Q: The target is the probable Fe(2+)-trafficking protein of Legionella pneumophila.

Target sequence: MSRTVFCCKLKQEAEGLEKQPFPGELGKKVFNEVSKQAWNMWLSHQTMLINEYRLNLIEARAREFLKEEMQKYFFGEGSEKPSGYKEIK

Starting minibinder: DSKKEKRKMYRYAFIQSLSYYLQNPDSEEGQYYLQQFLDNLNDSLRKKVLKARDKGLKLIKENPGEDKEKIAKELFKKFFKENPKFADKFVNQ

Predicted structure:
Amino acid sequence: MSRTVFCCKLKQEAEGLEKQPFPGELGKKVFNEVSKQAWNMWLSHQTMLINEYRLNLIEARAREFLKEEMQKYFFGEGSEKPSGYKEIK
Amino acid sequence: DSKKEKRKMYRYAFIQSLSYYLQNPDSEEGQYYLQQFLDNLNDSLRKKVLKARDKGLKLIKENPGEDKEKIAKELFKKFFKENPKFADKFVNQ
Repeated sequence: MSRTVFCCKLKQEAEGLEKQPFPGELGKKVFNEVSKQAWNMWLSHQTMLINEYRLNLIEARAREFLKEEMQKYFFGEGSEKPSGYKEIK
Repeated sequence: DSKKEKRKMYRYAFIQSLSYYLQNPDSEEGQYYLQQFLDNLNDSLRKKVLKARDKGLKLIKENPGEDKEKIAKELFKKFFKENPKFADKFVNQ
């Protein structure tokens, strides 16, 4: 159920994903709340993370890291960073 | 300027996604990492990636004792030689 979703990233209705990207609750939330356009923005961001951290996707830790970053990218605007990061700046 | 670096970044990410898929072809995660790139390709490039995928799977099945990373490396070398503008599709998004 996903042709049109209210995209949490774009804050408007947009074409949704064709299938759930990951099993579990996060994957269901992305499927229901993230548009195809926002997903492509994530692909660009994910590419940067893979290169910046030299991730090897064979390693489960690398895939878990990307999953955590995806959750922050779409849903964790205030809770993704330790409190106090802006205060230390 | 930075287009060269973006091409390298997307090529590296594609190599990681395809290599992981080839080593775990029944994995939902492997299929989805590869699908991320397929969704952004036109039909011509998508068919070429799928052809490289199928060739990789065939080589792995025919050579069960061979290093799967070596098989993936040879496929990537040939694929990028035949498709020098592959990364441009992502850099110009």

A: Every structure and binding outcome here comes from a computed prediction, not a measurement.

Q: Do the binder mutations Y20F and Q36N make it less effective at binding in the predictions?

A: No, it is predicted to be far more effective, and this variant becomes the incumbent, the best design so far. On helix 1, F20 loses tyrosine's hydrogen bond to target R63 but still lies against target L57, I58 and R63. On helix 2, the shorter N36 keeps touching target L43 and gives up a hydrogen bond to target Q46. Binder N40 gains one to target S44, among other shifts. The helices may settle more comfortably, but neither mutation can take the credit alone.

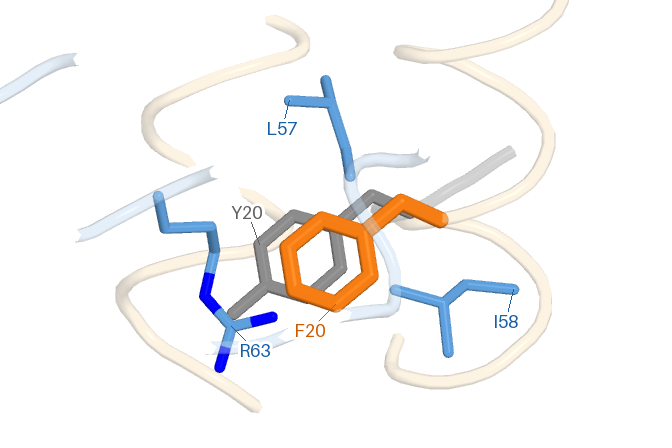
Y20F beside target L57, I58 and R63, with the old side chain gray, the new one orange and target residues blue. Only one of the repeated predictions is pictured each time, with dashes for its possible hydrogen bonds; only those that persist from model to model count as bonds in the text.

Q: Is the Q23W variant predicted to bind more strongly?

A: No, it appears comparable, and the incumbent stays. Glutamine on helix 1 only grazes target I58, and tryptophan's fuller contact there brings no evident benefit.

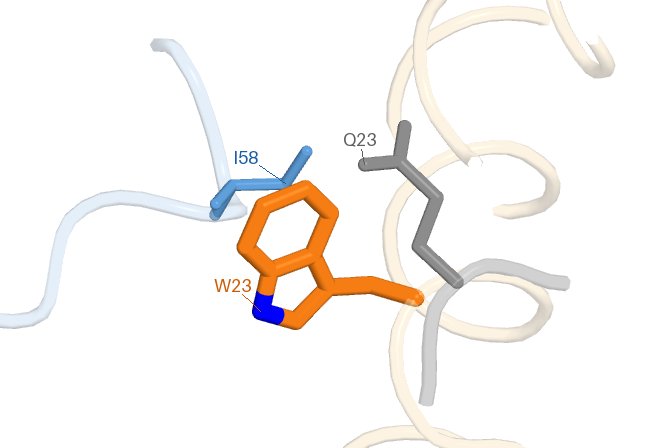
Q23W beside target I58.

Q: Is Y33G an upgrade or a downgrade?

A: A large predicted downgrade. On helix 2, Y33 rests against target Q46, L57, R63 and L66. With glycine, the binder cannot be placed reliably on the target. Losing the ring probably removes important packing, and glycine may also loosen the helix.

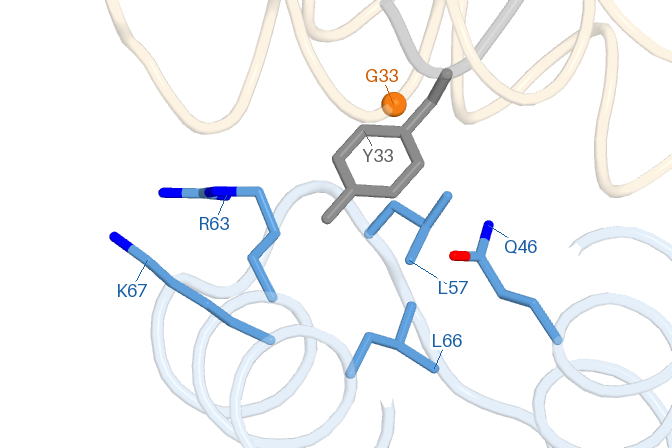
Y33G with target Q46, L57, R63, L66 and K67.

Q: What is the outlook for complex formation with G30A and L38M?

A: It is predicted to be unaffected, so neither is kept. These helix 2 positions make no consistent target contact before or after.

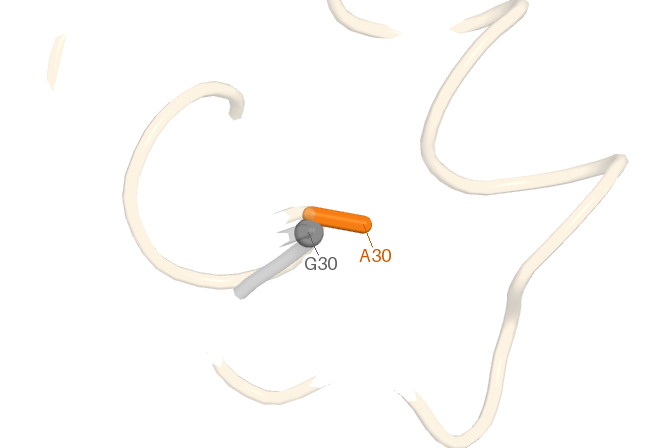
G30A, with no target residue near enough to draw.

Q: Does N40Q in the binder weaken or strengthen predicted binding?

A: It strengthens predicted binding and joins the incumbent. This helix 2 residue stays against target L43, while its hydrogen bond moves from target S44 to T47. Glutamine may fit this stretch of target helix better, though the new bond need not be the reason.

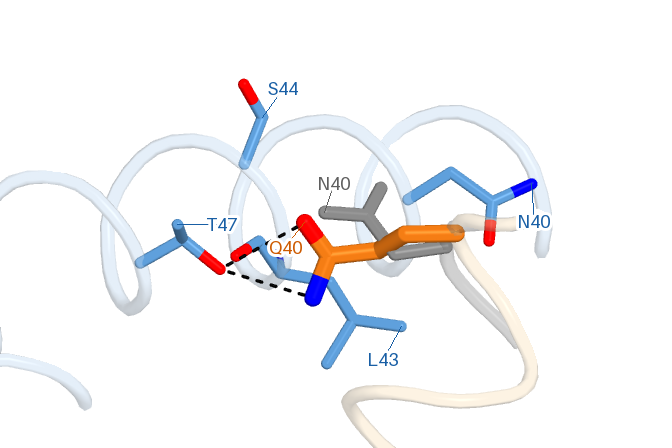
Binder N40Q with target N40, L43, S44 and T47.

Q: Does D1M render the binder less effective?

A: No, it is predicted to be equally effective and is not kept. Neither residue at the binder's N-terminus engages the target steadily.

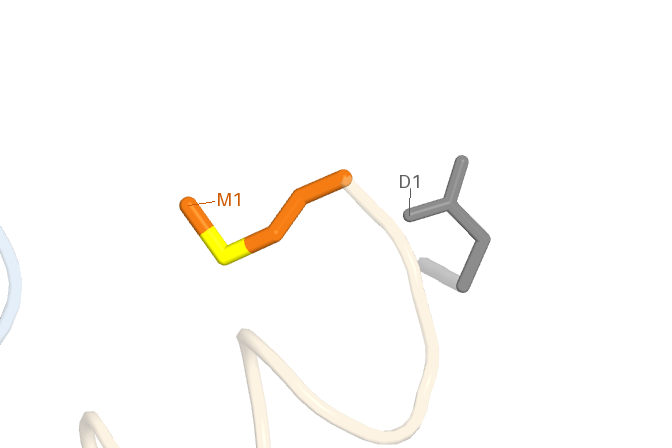
D1M, with the old binder laid onto the new pose and no target residue close enough to show.

Q: Is the Q16H variant expected to bind more strongly?

A: No, the prediction is comparable, so Q16 stays. From helix 1, glutamine contacts target I50 and L57 and hydrogen-bonds to the L57 backbone. Histidine only brushes target L55, N56 and L57, which suggests that bond is dispensable.

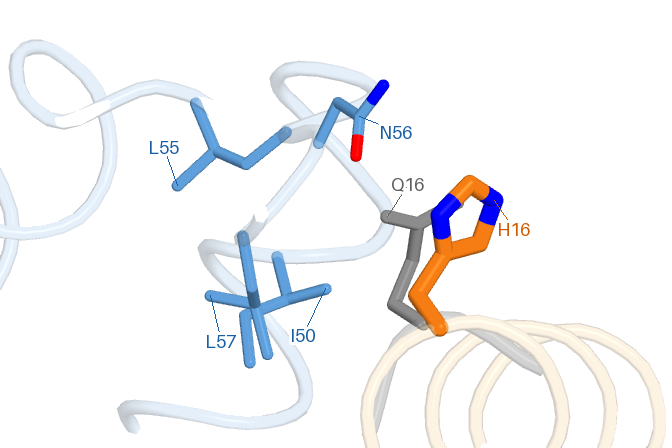
Q16H with target I50, L55, N56 and L57.

Q: Is Y33K with Q40Y an upgrade or a downgrade?

A: A large predicted downgrade. In the incumbent, Y33 lies against target L57, R63 and L66, while Q40 meets target L43 and T47. The variant has no dependable bound arrangement to compare. Lysine would put a positive charge near target R63 and remove the ring, a plausible cause, but the bulky Y40 may contribute.

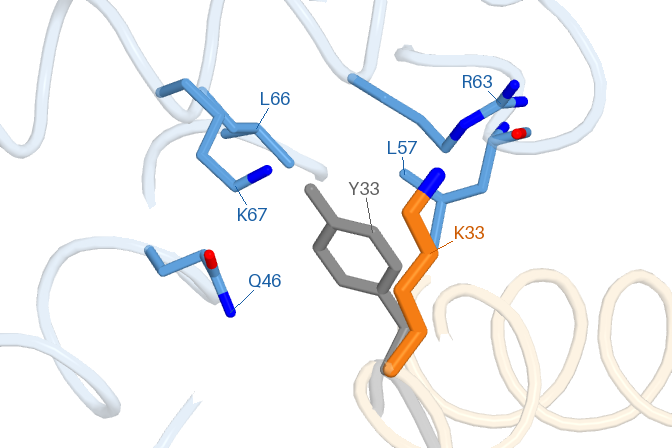
Y33K laid onto the earlier design's pose, with target Q46, L57, R63, L66 and K67.

Q: What should F90I do to complex formation?

A: Complex formation is predicted to be favoured, and this variant becomes the incumbent. Position 90, on helix 5, has no lasting target contact with either side chain, so contacts do not explain the gain. An effect on the binder's own packing is possible.

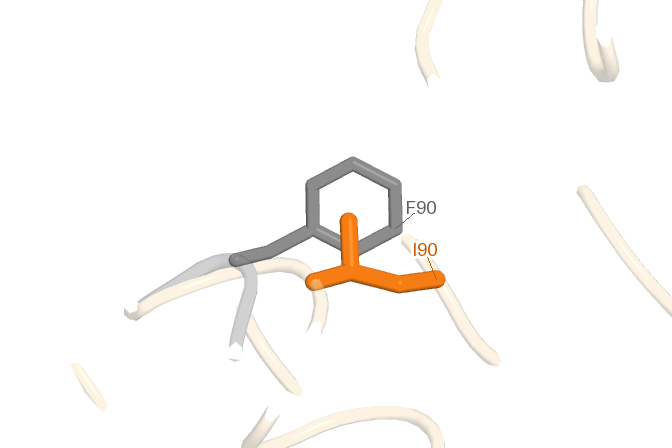
F90I, with no target residue within drawing range.

Q: Does L75F weaken or strengthen modelled binding?

A: Neither; modelled binding is steady, and L75 stays. On helix 4, neither leucine nor phenylalanine keeps contact with the target.

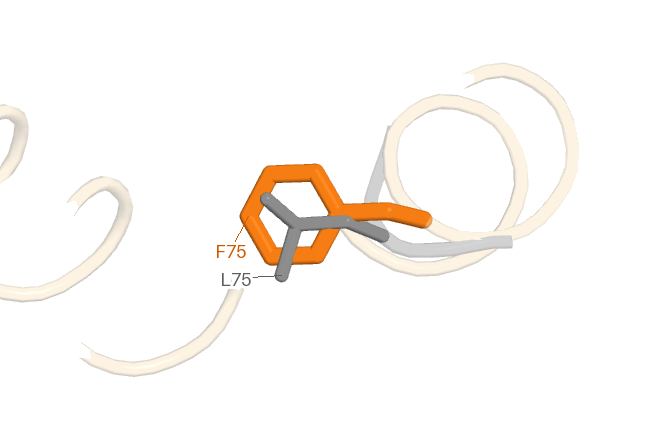
L75F, with no target residue near enough to show.

Q: Does E28D make the binder less effective?

A: No, it is expected to be equally effective and is not carried forward. Glutamate on helix 2 just reaches target P23, and the shorter aspartate loses that marginal contact.

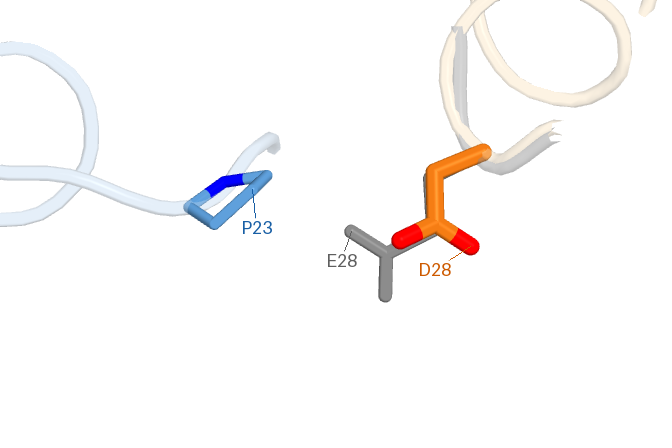
E28D beside target P23.

Q: Is the M9Q variant predicted to bind more strongly?

A: No, it appears comparable, so M9 remains. Methionine on helix 1 lies across target T47, M48 and N51, and glutamine keeps the latter two. Binder A13 settles against target T47, while binder E5 comes near the like-charged target E52. These small changes may offset one another.

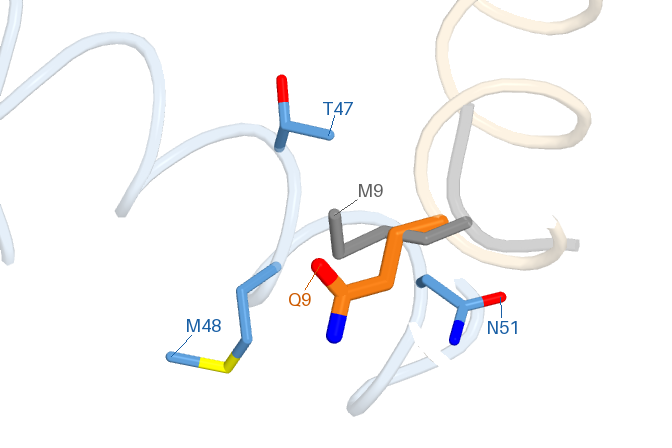
M9Q with target T47, M48 and N51.

Q: Is K8M an upgrade or a downgrade?

A: Neither; it is a predicted sideways move, and the incumbent stands. Both side chains merely skim target N51 from helix 1.

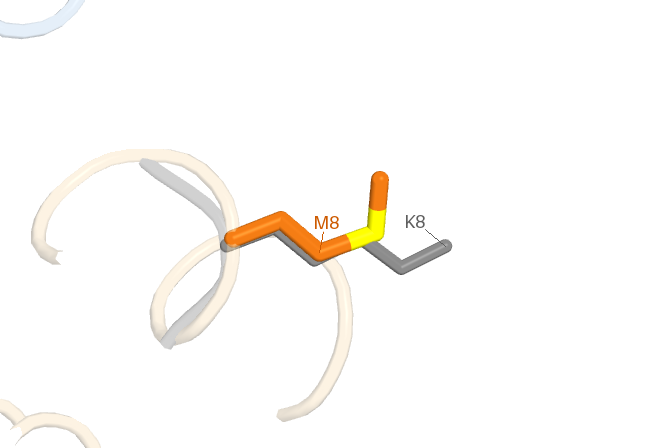
K8M, with no target residue close enough to draw.

Q: What is the prediction for complex formation with Q40L?

A: It is predicted to be unaffected, and Q40 stays. Leucine keeps the contact with target L43 but cannot hydrogen-bond to target T47. Glutamine's advantage over asparagine may therefore lie in packing or in a greater readiness to form a helix, both of which leucine could supply.

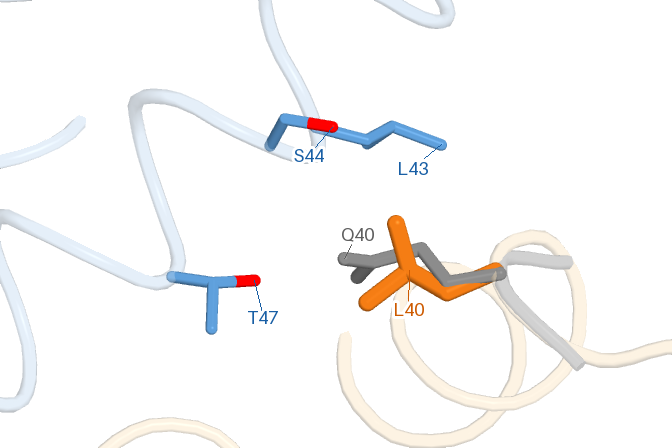
Q40L with target L43, S44 and T47.

Q: Does A13L weaken or strengthen predicted binding?

A: It greatly weakens predicted binding. Alanine on helix 1 lightly touches target T47 and I50. Leucine presses against T47, and binder Y10, Y12 and Q16 lose their packing with target T47, L55 and I50 respectively, although binder M9 gains a backbone hydrogen bond to target N51. The larger side chain probably wedges the helix out of place.

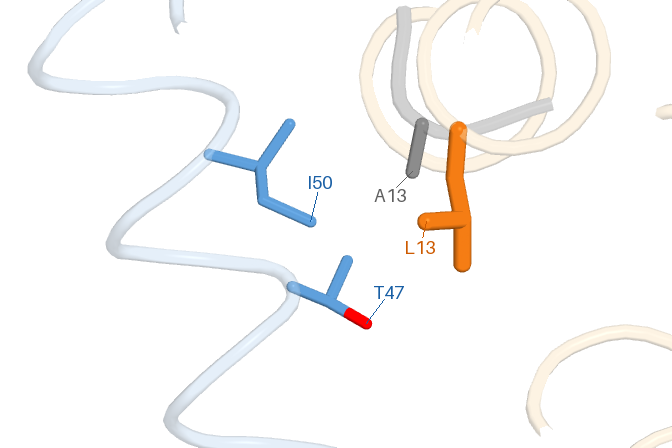
A13L with target T47 and I50.

Q: Does Q16N render the binder less effective?

A: No, it is predicted to be equally effective and is not kept. Asparagine hydrogen-bonds to the backbone of target L55 as well as L57, but no longer reaches target I50, and binder Q23 slips off target I58. The trade seems even.

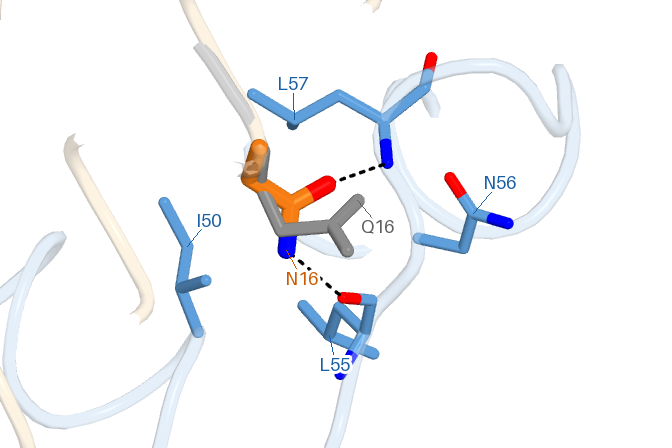
Q16N with target I50, L55, N56 and L57.

Q: Is the variant with K4E and N36Q predicted to bind more strongly?

A: No, it is predicted to bind more weakly. Position 4 on helix 1 has no regular target contact either way. Q36 still meets target L43 and regains its hydrogen bond to target Q46, but binder Y32 loses contact with target W39. The longer side chain may shift helix 2 unfavourably, though the charge reversal at position 4 cannot be excluded.

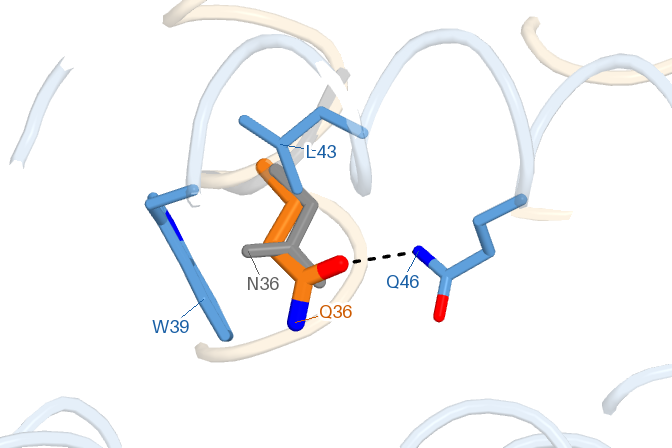
N36Q with target W39, L43 and Q46.

Q: Is N24Y an upgrade or a downgrade?

A: Neither; the prediction is level, so N24 stays. In this binder loop, tyrosine turns a glancing contact with target I58 into a fuller one. As with Q23W, covering more of I58 seems to add little.

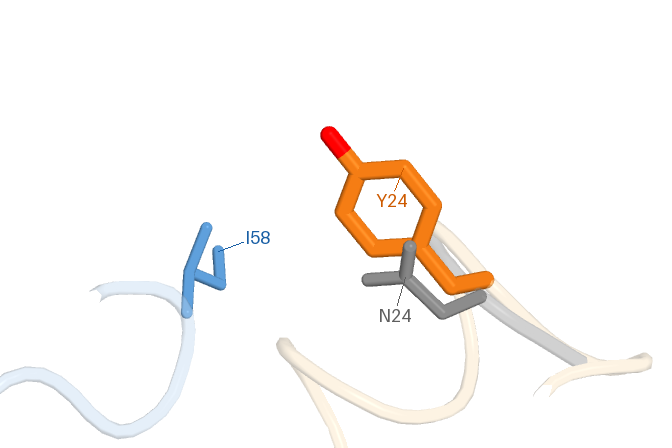
N24Y beside target I58.

Q: How should K8E with Y33F affect complex formation?

A: They are predicted to leave it unaffected, and neither is kept. E8 exchanges lysine's faint contact with target N51 for a salt bridge to target R54. F33 retains the packing against target L57, R63 and L66. This suggests the ring matters more than the hydroxyl, although the two mutations could be cancelling out.

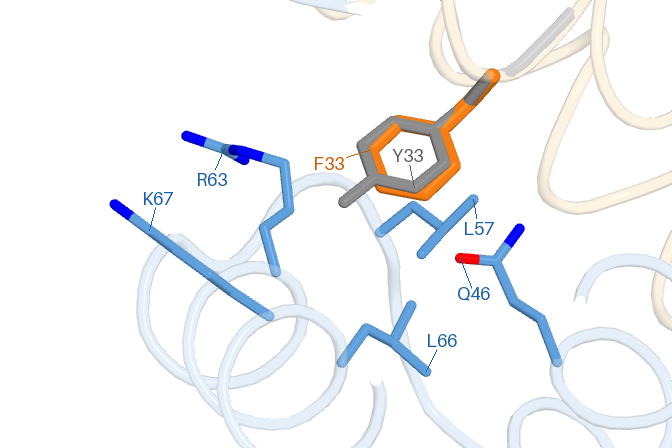
Y33F with target Q46, L57, R63, L66 and K67.

Q: Which design is best overall?

A: The incumbent carrying Y20F, Q36N, N40Q and F90I. It is predicted to bind far better than the start, with a confidently modelled interface.

Final sequence: DSKKEKRKMYRYAFIQSLSFYLQNPDSEEGQYYLQNFLDQLNDSLRKKVLKARDKGLKLIKENPGEDKEKIAKELFKKFFKENPKFADKIVNQ

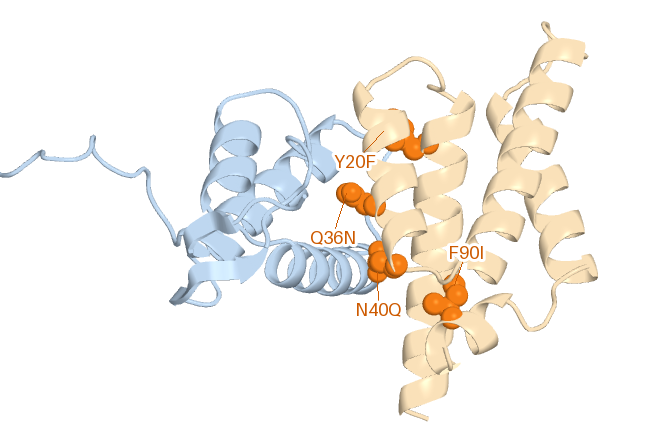
The final complex, with the target pale blue, the binder pale orange and side chains that differ from the start as orange spheres.

Q: What does this target want from a binder?

A: The predictions favour two helices presenting aromatic rings to the patch around target L57 and R63. Binder F20 and Y33 supply them, apparently without needing a hydroxyl, and binder E29 adds a salt bridge to R63. Binder Y32 covers target P21, F22 and W39, while binder M9, Y10 and Y12 follow the target from T47 to L55, with Y12 hydrogen-bonding to the backbone of target R54 and L55.

Size matters in the modelled fit. Binder position 13 should stay small. Facing target L43, glutamine or leucine is favoured at 40 and probably asparagine at 36, though that position never changes alone. Position 16 accepts glutamine, asparagine or histidine, and away from the interface isoleucine is favoured over phenylalanine at 90.

The predictions argue against removing the ring at 33 or adding bulk at 13. They give no reward for extra aromatics beside target I58, and an added hydrogen bond or salt bridge is no guarantee of improvement.